# A nanobody against a FeoA family protein

The starting design is a 121-residue nanobody that rests its CDR2, CDR3 and part of its framework against a FeoA family protein from Sporomusaceae. All structures and outcomes here are computed, not measured.

Target: MPLVFARIGQKCIIKDFACSCAIRMRMVNMGLVPGCSVEVMNSVNGTLLVKVGQSRIMLENCLAHQIHVH

Starting nanobody: QVQLQESGGGLVQPGGSLRLSCAASGFTFSDYSISWVRQAPGEGREWVSTINADGSRRYYADSVEGRFTIARDNVKNTLYLLMDSLKSDDTAVYYCARYSSDSSNRIGYYWGQGTQVTVSS

Structure prediction before any mutation:
């Protein structure tokens, strides 16, 4: 499921990325890896605020659509 | 202008098969991940499947995995959904959807008009 279909407050486990190798490495470098738990905190004006561990990350809509969760 | 047009829906018996098509225009089709999303009567939208730009990665909802196959033809700018072993729970309007970088869309997708799939005995 693309992460953008998760409800606000829903906790998800990252499955994979539907993006190029370069974009995938950018996500890995931000701490977004398969098996990682993420929570959608908010969605404002085409961006997602997600919680990963103790960190919060702003994801642009085009990136959030390419993150697949269980 | 981004345009998506679904076709291939119809009435089918349980256990039957259908192939849906989505004709895309107004954008470089081969640059985008494309999804199938369905909406049953009185229900919200349910994500079904996604295929990445070059077709190398395919994703399915648990409810359809093993029964549905997503494919694309980047020469013909066409997305496909091959549906096998259809069940009554698969009855819905099926939409193809492309993600949008424009924040004006509520979920951030461009949608087609949809094609009705009805599975009944």
């Amino acid at each position: 499921m693309p992460l953008v279909f998760a409800r606000i407050g829903q906790k998800c486990i990252i499955k994979d990325f539907a993006c190029s190798c370069a974009i995938r490495m950018r996500m890995v470098n931000m701490g977004l890896v398969p098996g990682c738990s993420v929570e959608v905190m908010n969605s404002v004006n085409g961006t997602l605020l997600v919680k990963v561990g103790q960190s919060r990350i702003m994801l642009e809509n085009c990136l959030a659509h390419q993150i697949h969760v269980h | 202008q981004v345009q998506l047009q679904e076709s291939g829906g119809g009435l089918v018996q349980p256990g039957g098969s259908l192939r849906l098509s989505c004709a895309a225009s107004g954008f470089t089709f081969s640059d985008y991940s494309i999804s199938w999303v369905r909406q049953a009567p009185g229900e919200g939208r349910e994500w079904v499947s996604t295929i990445n730009a070059d077709g190398s990665r395919r994703y399915y909802a648990d409810s359809v995995e093993g029964r549905f196959t997503i494919a694309r033809d980047n020469v013909k700018n066409t997305l496909y959904l091959l549906m096998d072993s259809l069940k009554s729970d698969d009855t819905a309007v099926y939409y193809c959807a492309r993600y949008s970088s424009d924040s004006s869309n509520r979920i951030g997708y461009y949608w087609g008009q949809g094609t009705q799939v009805t599975v009944s005995s």

Numbering runs sequentially along each chain, not by an antibody scheme. Framework V37 and W47 cover target F5. In CDR2, R57 forms a salt bridge with target D16, while Y59 lies across D16, A18 and H68. In CDR3, Y99 and Y109 meet target H65. Each design modifies the best so far, called the template.

## CDR3 and its surroundings

S103G+I107L probably raises predicted affinity above that of the start. I107 only grazes target N61 and H65, whereas L107 settles against F5, a plausible hydrophobic gain. G103 stays marginal, though the effects aren't separated. Both replacements enter the template.

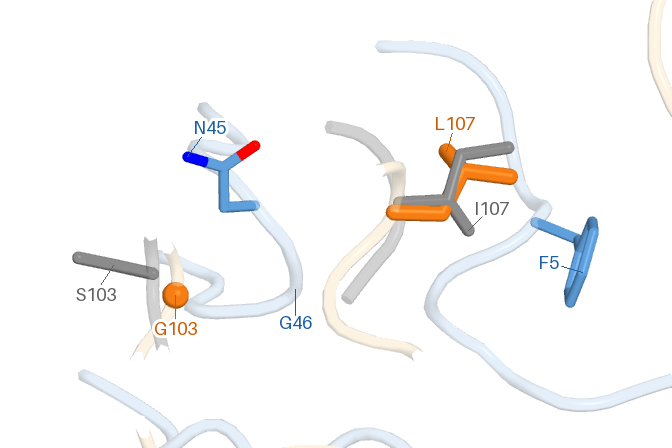
I107L and S103G near target F5, N45 and G46, with old side chains gray, new ones orange and target residues blue. Dashes in these pictures mark polar contacts in a single prediction; the text goes by what most predictions agree on, which may be fewer bonds.

Should the binder carry N52S+Y99P+G103Y, its affinity is expected to fall. P99 still meets target C62 and H65, and Y103 reaches N45, but the binder shifts and its Y59 stops packing against target D16. Proline may be distorting the base of CDR3.

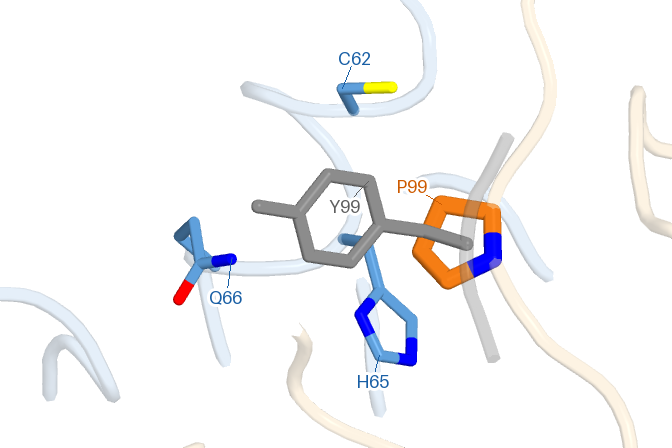
Y99P beside target C62, H65 and Q66.

For G103D+L107Y, the predicted binding verdict is unfavorable. D103 merely brushes target N45, as glycine does, while Y107 gives up leucine's contact with F5. The larger, more polar ring probably fits that spot poorly.

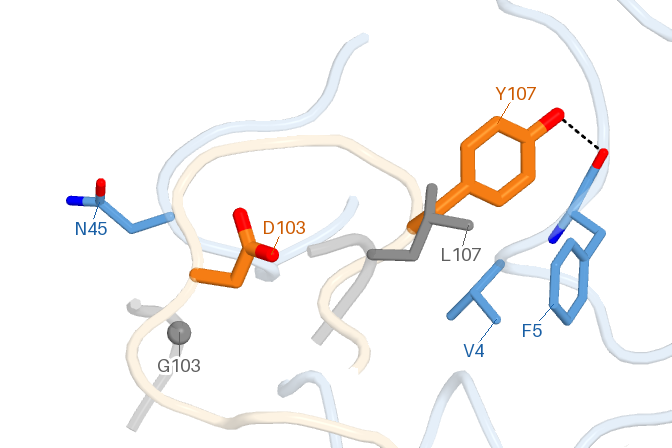
L107Y and G103D with target V4, F5 and N45.

For modelled binding, G103Y+N105H is inconsequential. Y103 lies against target N45 and G46, and H105 loses a faint contact with N45. Covering this target loop seems to buy little, unless the replacements cancel. The template stays.

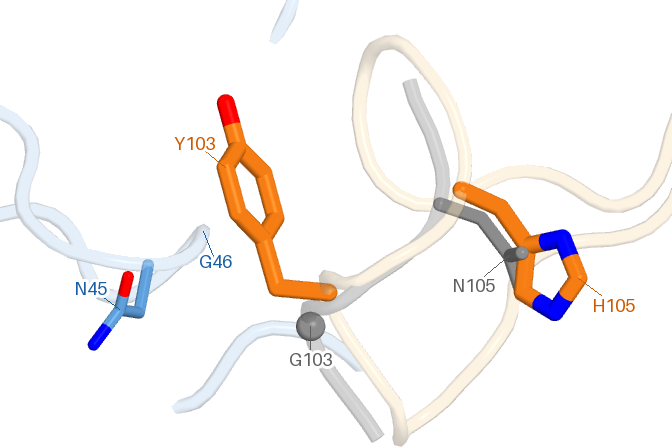
G103Y and N105H near target N45 and G46.

The G103S+R106Y design may well bind as tightly as the template, according to the prediction. S103 only skims target N45, and neither arginine nor tyrosine at 106 holds a lasting contact. Neither replacement is kept.

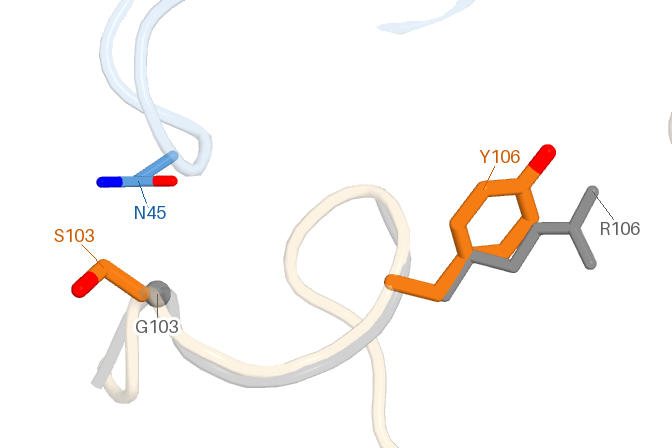
R106Y and G103S with target N45.

## CDR2 and the target strand around D16

With R57S+G103Y, predicted affinity probably sinks far below the template's. Serine cannot reproduce R57's salt bridge to target D16 and is likely too short for its hydrogen bond to the F17 backbone. No reliable binding arrangement emerges. Since G103Y is tolerated alongside N105H, suspicion falls on R57S.

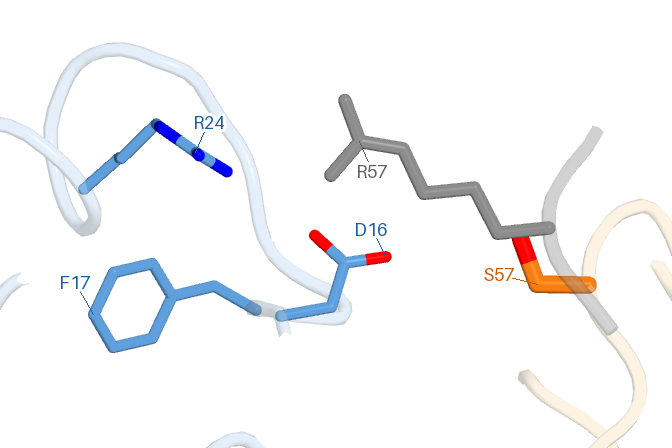
R57S beside target D16, F17 and R24.

If the binder carries A53W+G103Y, its affinity is predicted to drop. A53 has no stable target contact to lose, and the new design cannot be placed with confidence. Tryptophan might crowd CDR2, but no contacts confirm that.

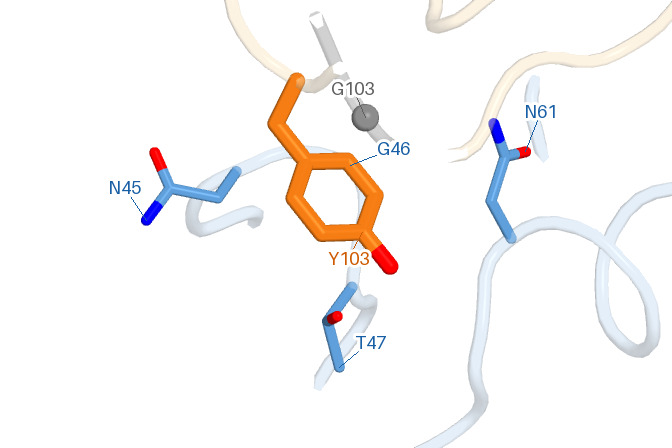
G103Y with target N45, G46, T47 and N61.

The computed verdict on R57D+Y59W+S100K is strongly unfavorable. In the template, R57 and Y59 engage target D16, and the S100 backbone bonds to N61. The new complex is too uncertain to read, but an aspartate facing D16 would plausibly turn attraction into repulsion.

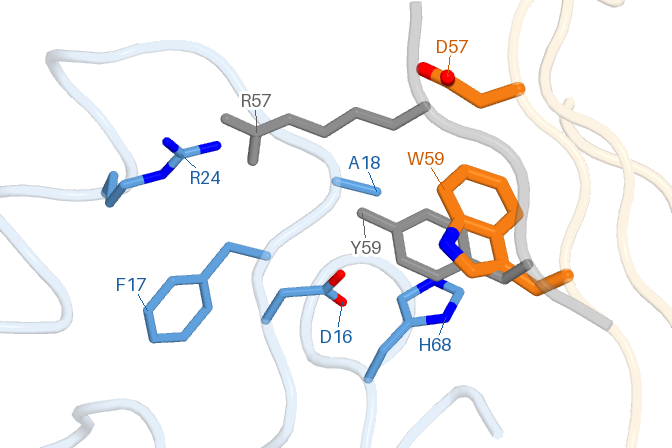
Y59W and R57D with target D16, F17, A18, R24 and H68.

Y59F+Y99A is beneficial for predicted binding. F59 loses the hydrogen bond to target D16 but keeps its ring against D16, A18 and H68. A99 lets go of target C62 and retains H65. The hydroxyl may not repay the cost of shedding water, and alanine may let CDR3 sit more comfortably. Both are carried forward.

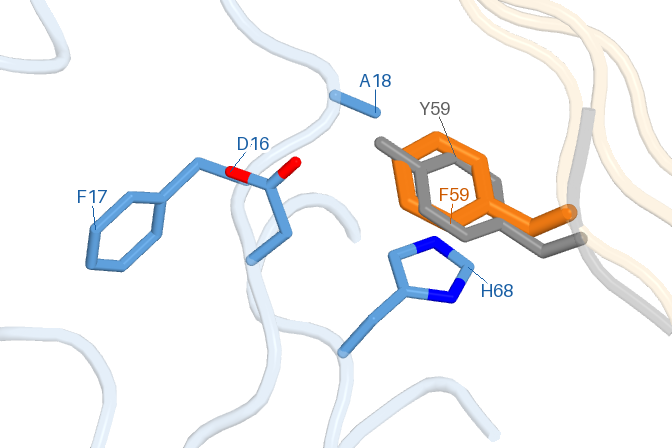
Y59F against target D16, F17, A18 and H68.

## The edges of CDR2 and CDR3

In the prediction, A53D+S104M may well bind less tightly than the template. Neither new side chain finds a steady partner, and S104's light touch on target N45 disappears. The binder's S100 also loses its backbone hydrogen bond to N61, suggesting a disturbed CDR3.

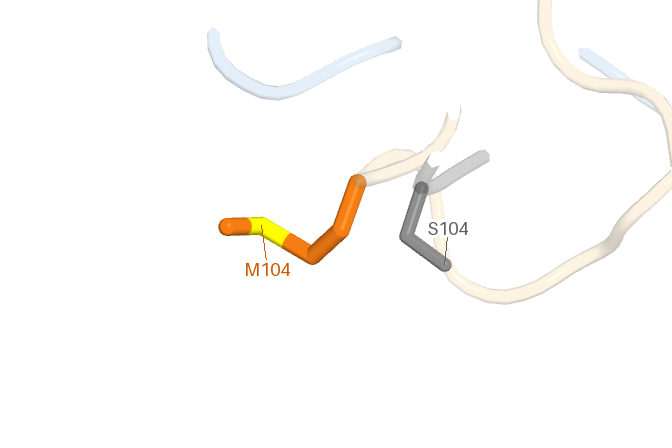
S104M, with no target residue close enough to draw.

N52S+A53D+R106Y probably lifts computed affinity above the template's. S52 preserves the contact with target A18, D53 grazes S20, and position 106 remains unengaged. Elsewhere, binder S33 gains a hydrogen bond to target Q66, and the G108 backbone gains one to H65. The benefit therefore looks indirect and can't be assigned to any single replacement. All three join the template.

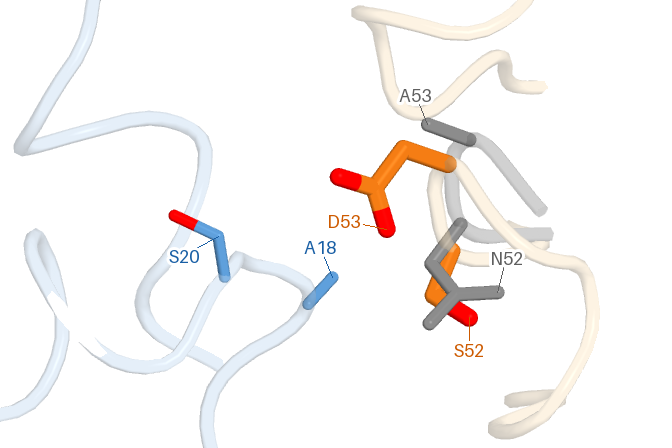
N52S and A53D near target A18 and S20.

## The central face around target H65 and H68

Should the binder revert through F59Y+A99Y, its affinity is expected to fall sharply. The tyrosines recover the hydrogen bond to target D16 and the contact with C62. However, binder S33, S100 and G108 lose hydrogen bonds to Q66, N61 and H65, respectively. The added bulk may prevent close seating on this helical surface.

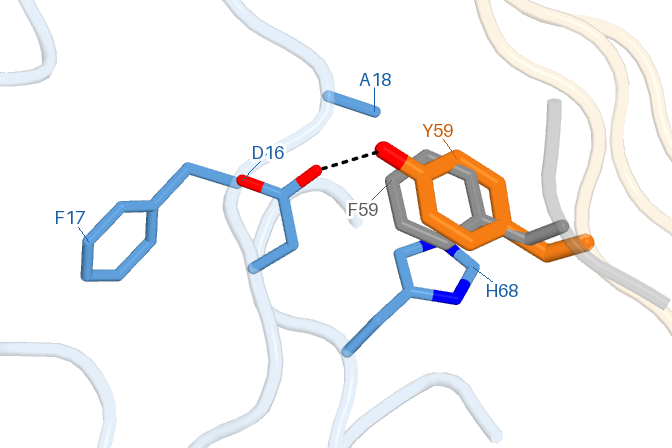
F59Y beside target D16, F17, A18 and H68.

Looking at S104Q+G108Y+Y109V, the predicted verdict is heavily unfavorable. The template's G108 backbone bonds to target N61 and H65, Y109 covers F5 and H65, and S104 is peripheral. The new design has no dependable placement. A ring at 108 could obstruct the backbone's approach, while valine would cover less surface.

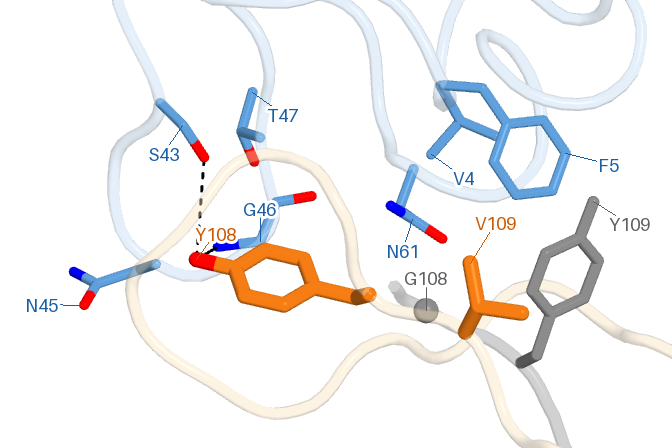
G108Y and Y109V with target V4, F5, N45, G46 and N61.

For modelled binding, F59Y+A99P+G103Y is very harmful. Y59 bonds to target D16 and the F17 backbone, P99 keeps H65, and Y103 leans on N45. Yet hydrogen bonds from binder S100 to N61 and from the L107 backbone to H65 vanish. Local gains apparently cost CDR3 its fit.

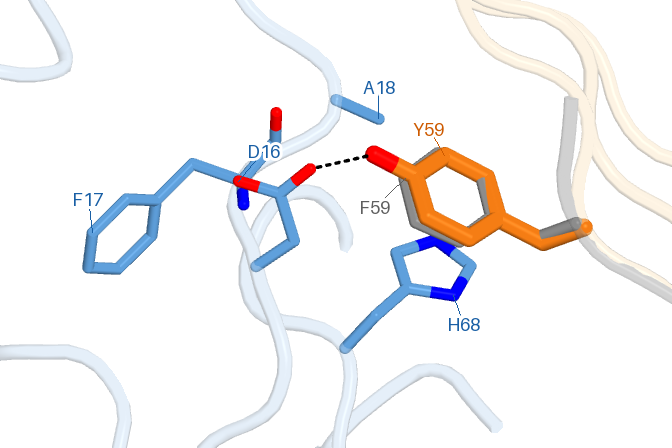
F59Y with target D16, F17, A18 and H68.

The F59Y+G103Y design is predicted to bind far less tightly than the template. Y59 regains its bond to target D16 but no longer presses on F17, and Y103 covers N45 and G46. Binder S100 again loses a bond to N61, this time with A99 intact. Given the earlier tolerance of G103Y, the hydroxyl at 59 is the likelier cause.

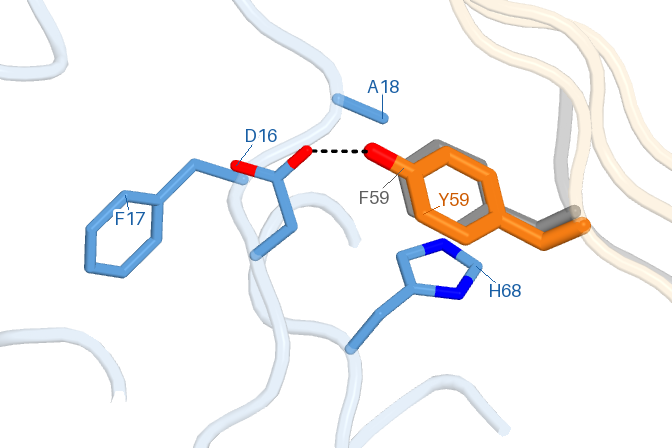
F59Y facing target D16, F17, A18 and H68.

## The two ends of CDR3

With N105K+Y109I, computed affinity probably drops far below the template's. Position 105 stays out of contact. I109 meets target V4 and F5 but abandons H65, and binder L107 leaves F5. New contacts from binder S35 come with lost hydrogen bonds to target Q66 and N61. Spanning F5 and H65 may require the aromatic ring.

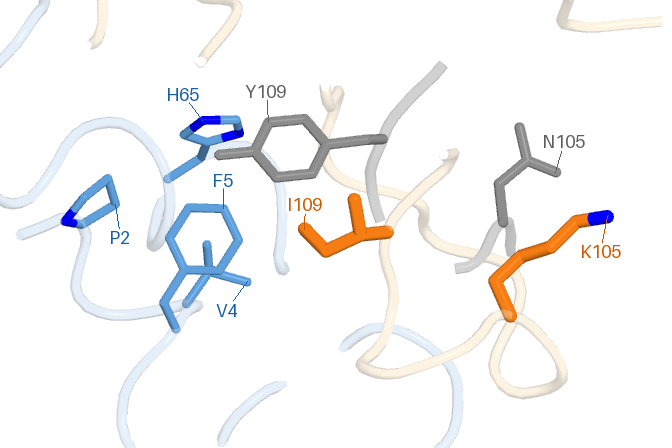
Y109I and N105K with target P2, V4, F5 and H65.

If the binder takes S52G+A99R+G108A, its predicted affinity falls steeply. G52 hardly reaches target A18. R99 bonds to N61 and contacts C62 and H65, but A108 loses glycine's backbone bonds to N61 and H65. Binder S104 and Y106 now engage target G46 while V37 leaves F5, suggesting that added bulk pushes CDR3 into a poorer arrangement.

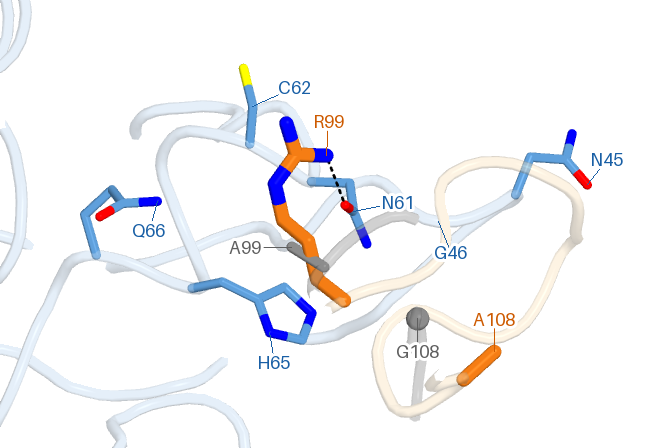
A99R and G108A near target N45, G46, N61, C62, H65 and Q66.

For S52N+A99Y+G103P, the modelled verdict is unfavorable. N52 keeps target A18, P103 rests on N45, and Y99 extends beyond H65 to C62 and Q66. Binder S33 and S100 lose their bonds to Q66 and N61, consistent with tyrosine crowding those partners.

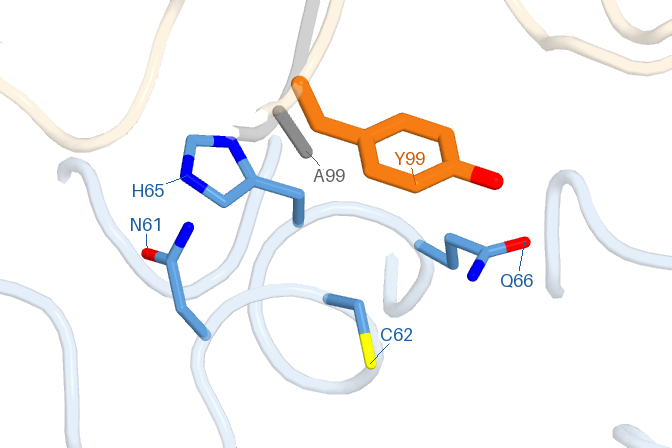
A99Y beside target N61, C62, H65 and Q66.

## What this surface wants

The best design overall is N52S+A53D+Y59F+Y99A+S103G+R106Y+I107L. It is predicted to bind far better than the start, with moderate confidence in its interface.

Final nanobody: QVQLQESGGGLVQPGGSLRLSCAASGFTFSDYSISWVRQAPGEGREWVSTISDDGSRRFYADSVEGRFTIARDNVKNTLYLLMDSLKSDDTAVYYCARASSDGSNYLGYYWGQGTQVTVSS

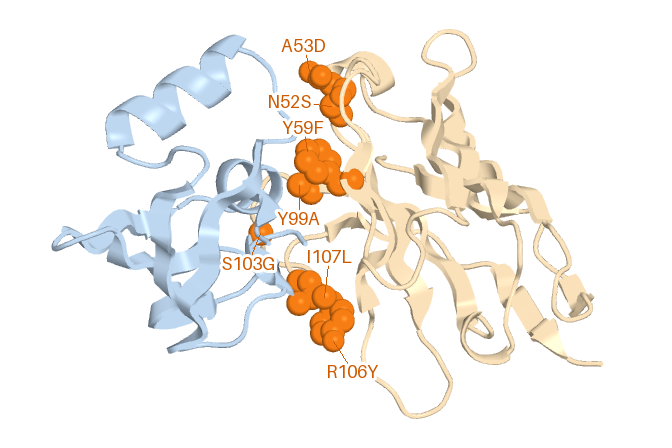
The final complex, with the target pale blue, the binder pale orange and side chains that differ from the start as orange spheres.

The predictions favor hydrophobic cover for target F5, supplied by binder V37, W47, leucine at 107 and tyrosine at 109. Along the target's D16 strand, they favor arginine at 57 for the salt bridge and phenylalanine over tyrosine at 59. Near target N61, H65 and Q66, they favor alanine at 99 and glycine at 108, which appear to leave room for hydrogen bonds from S33, S100 and the CDR3 backbone.

They disfavor removing the positive charge at 57, enlarging 99 or 108, putting tyrosine at 107, or swapping the ring at 109 for a branched side chain. Extra contact with the target's N45 loop brings no evident reward. Because every design changes several residues together, these preferences for individual positions remain inferences.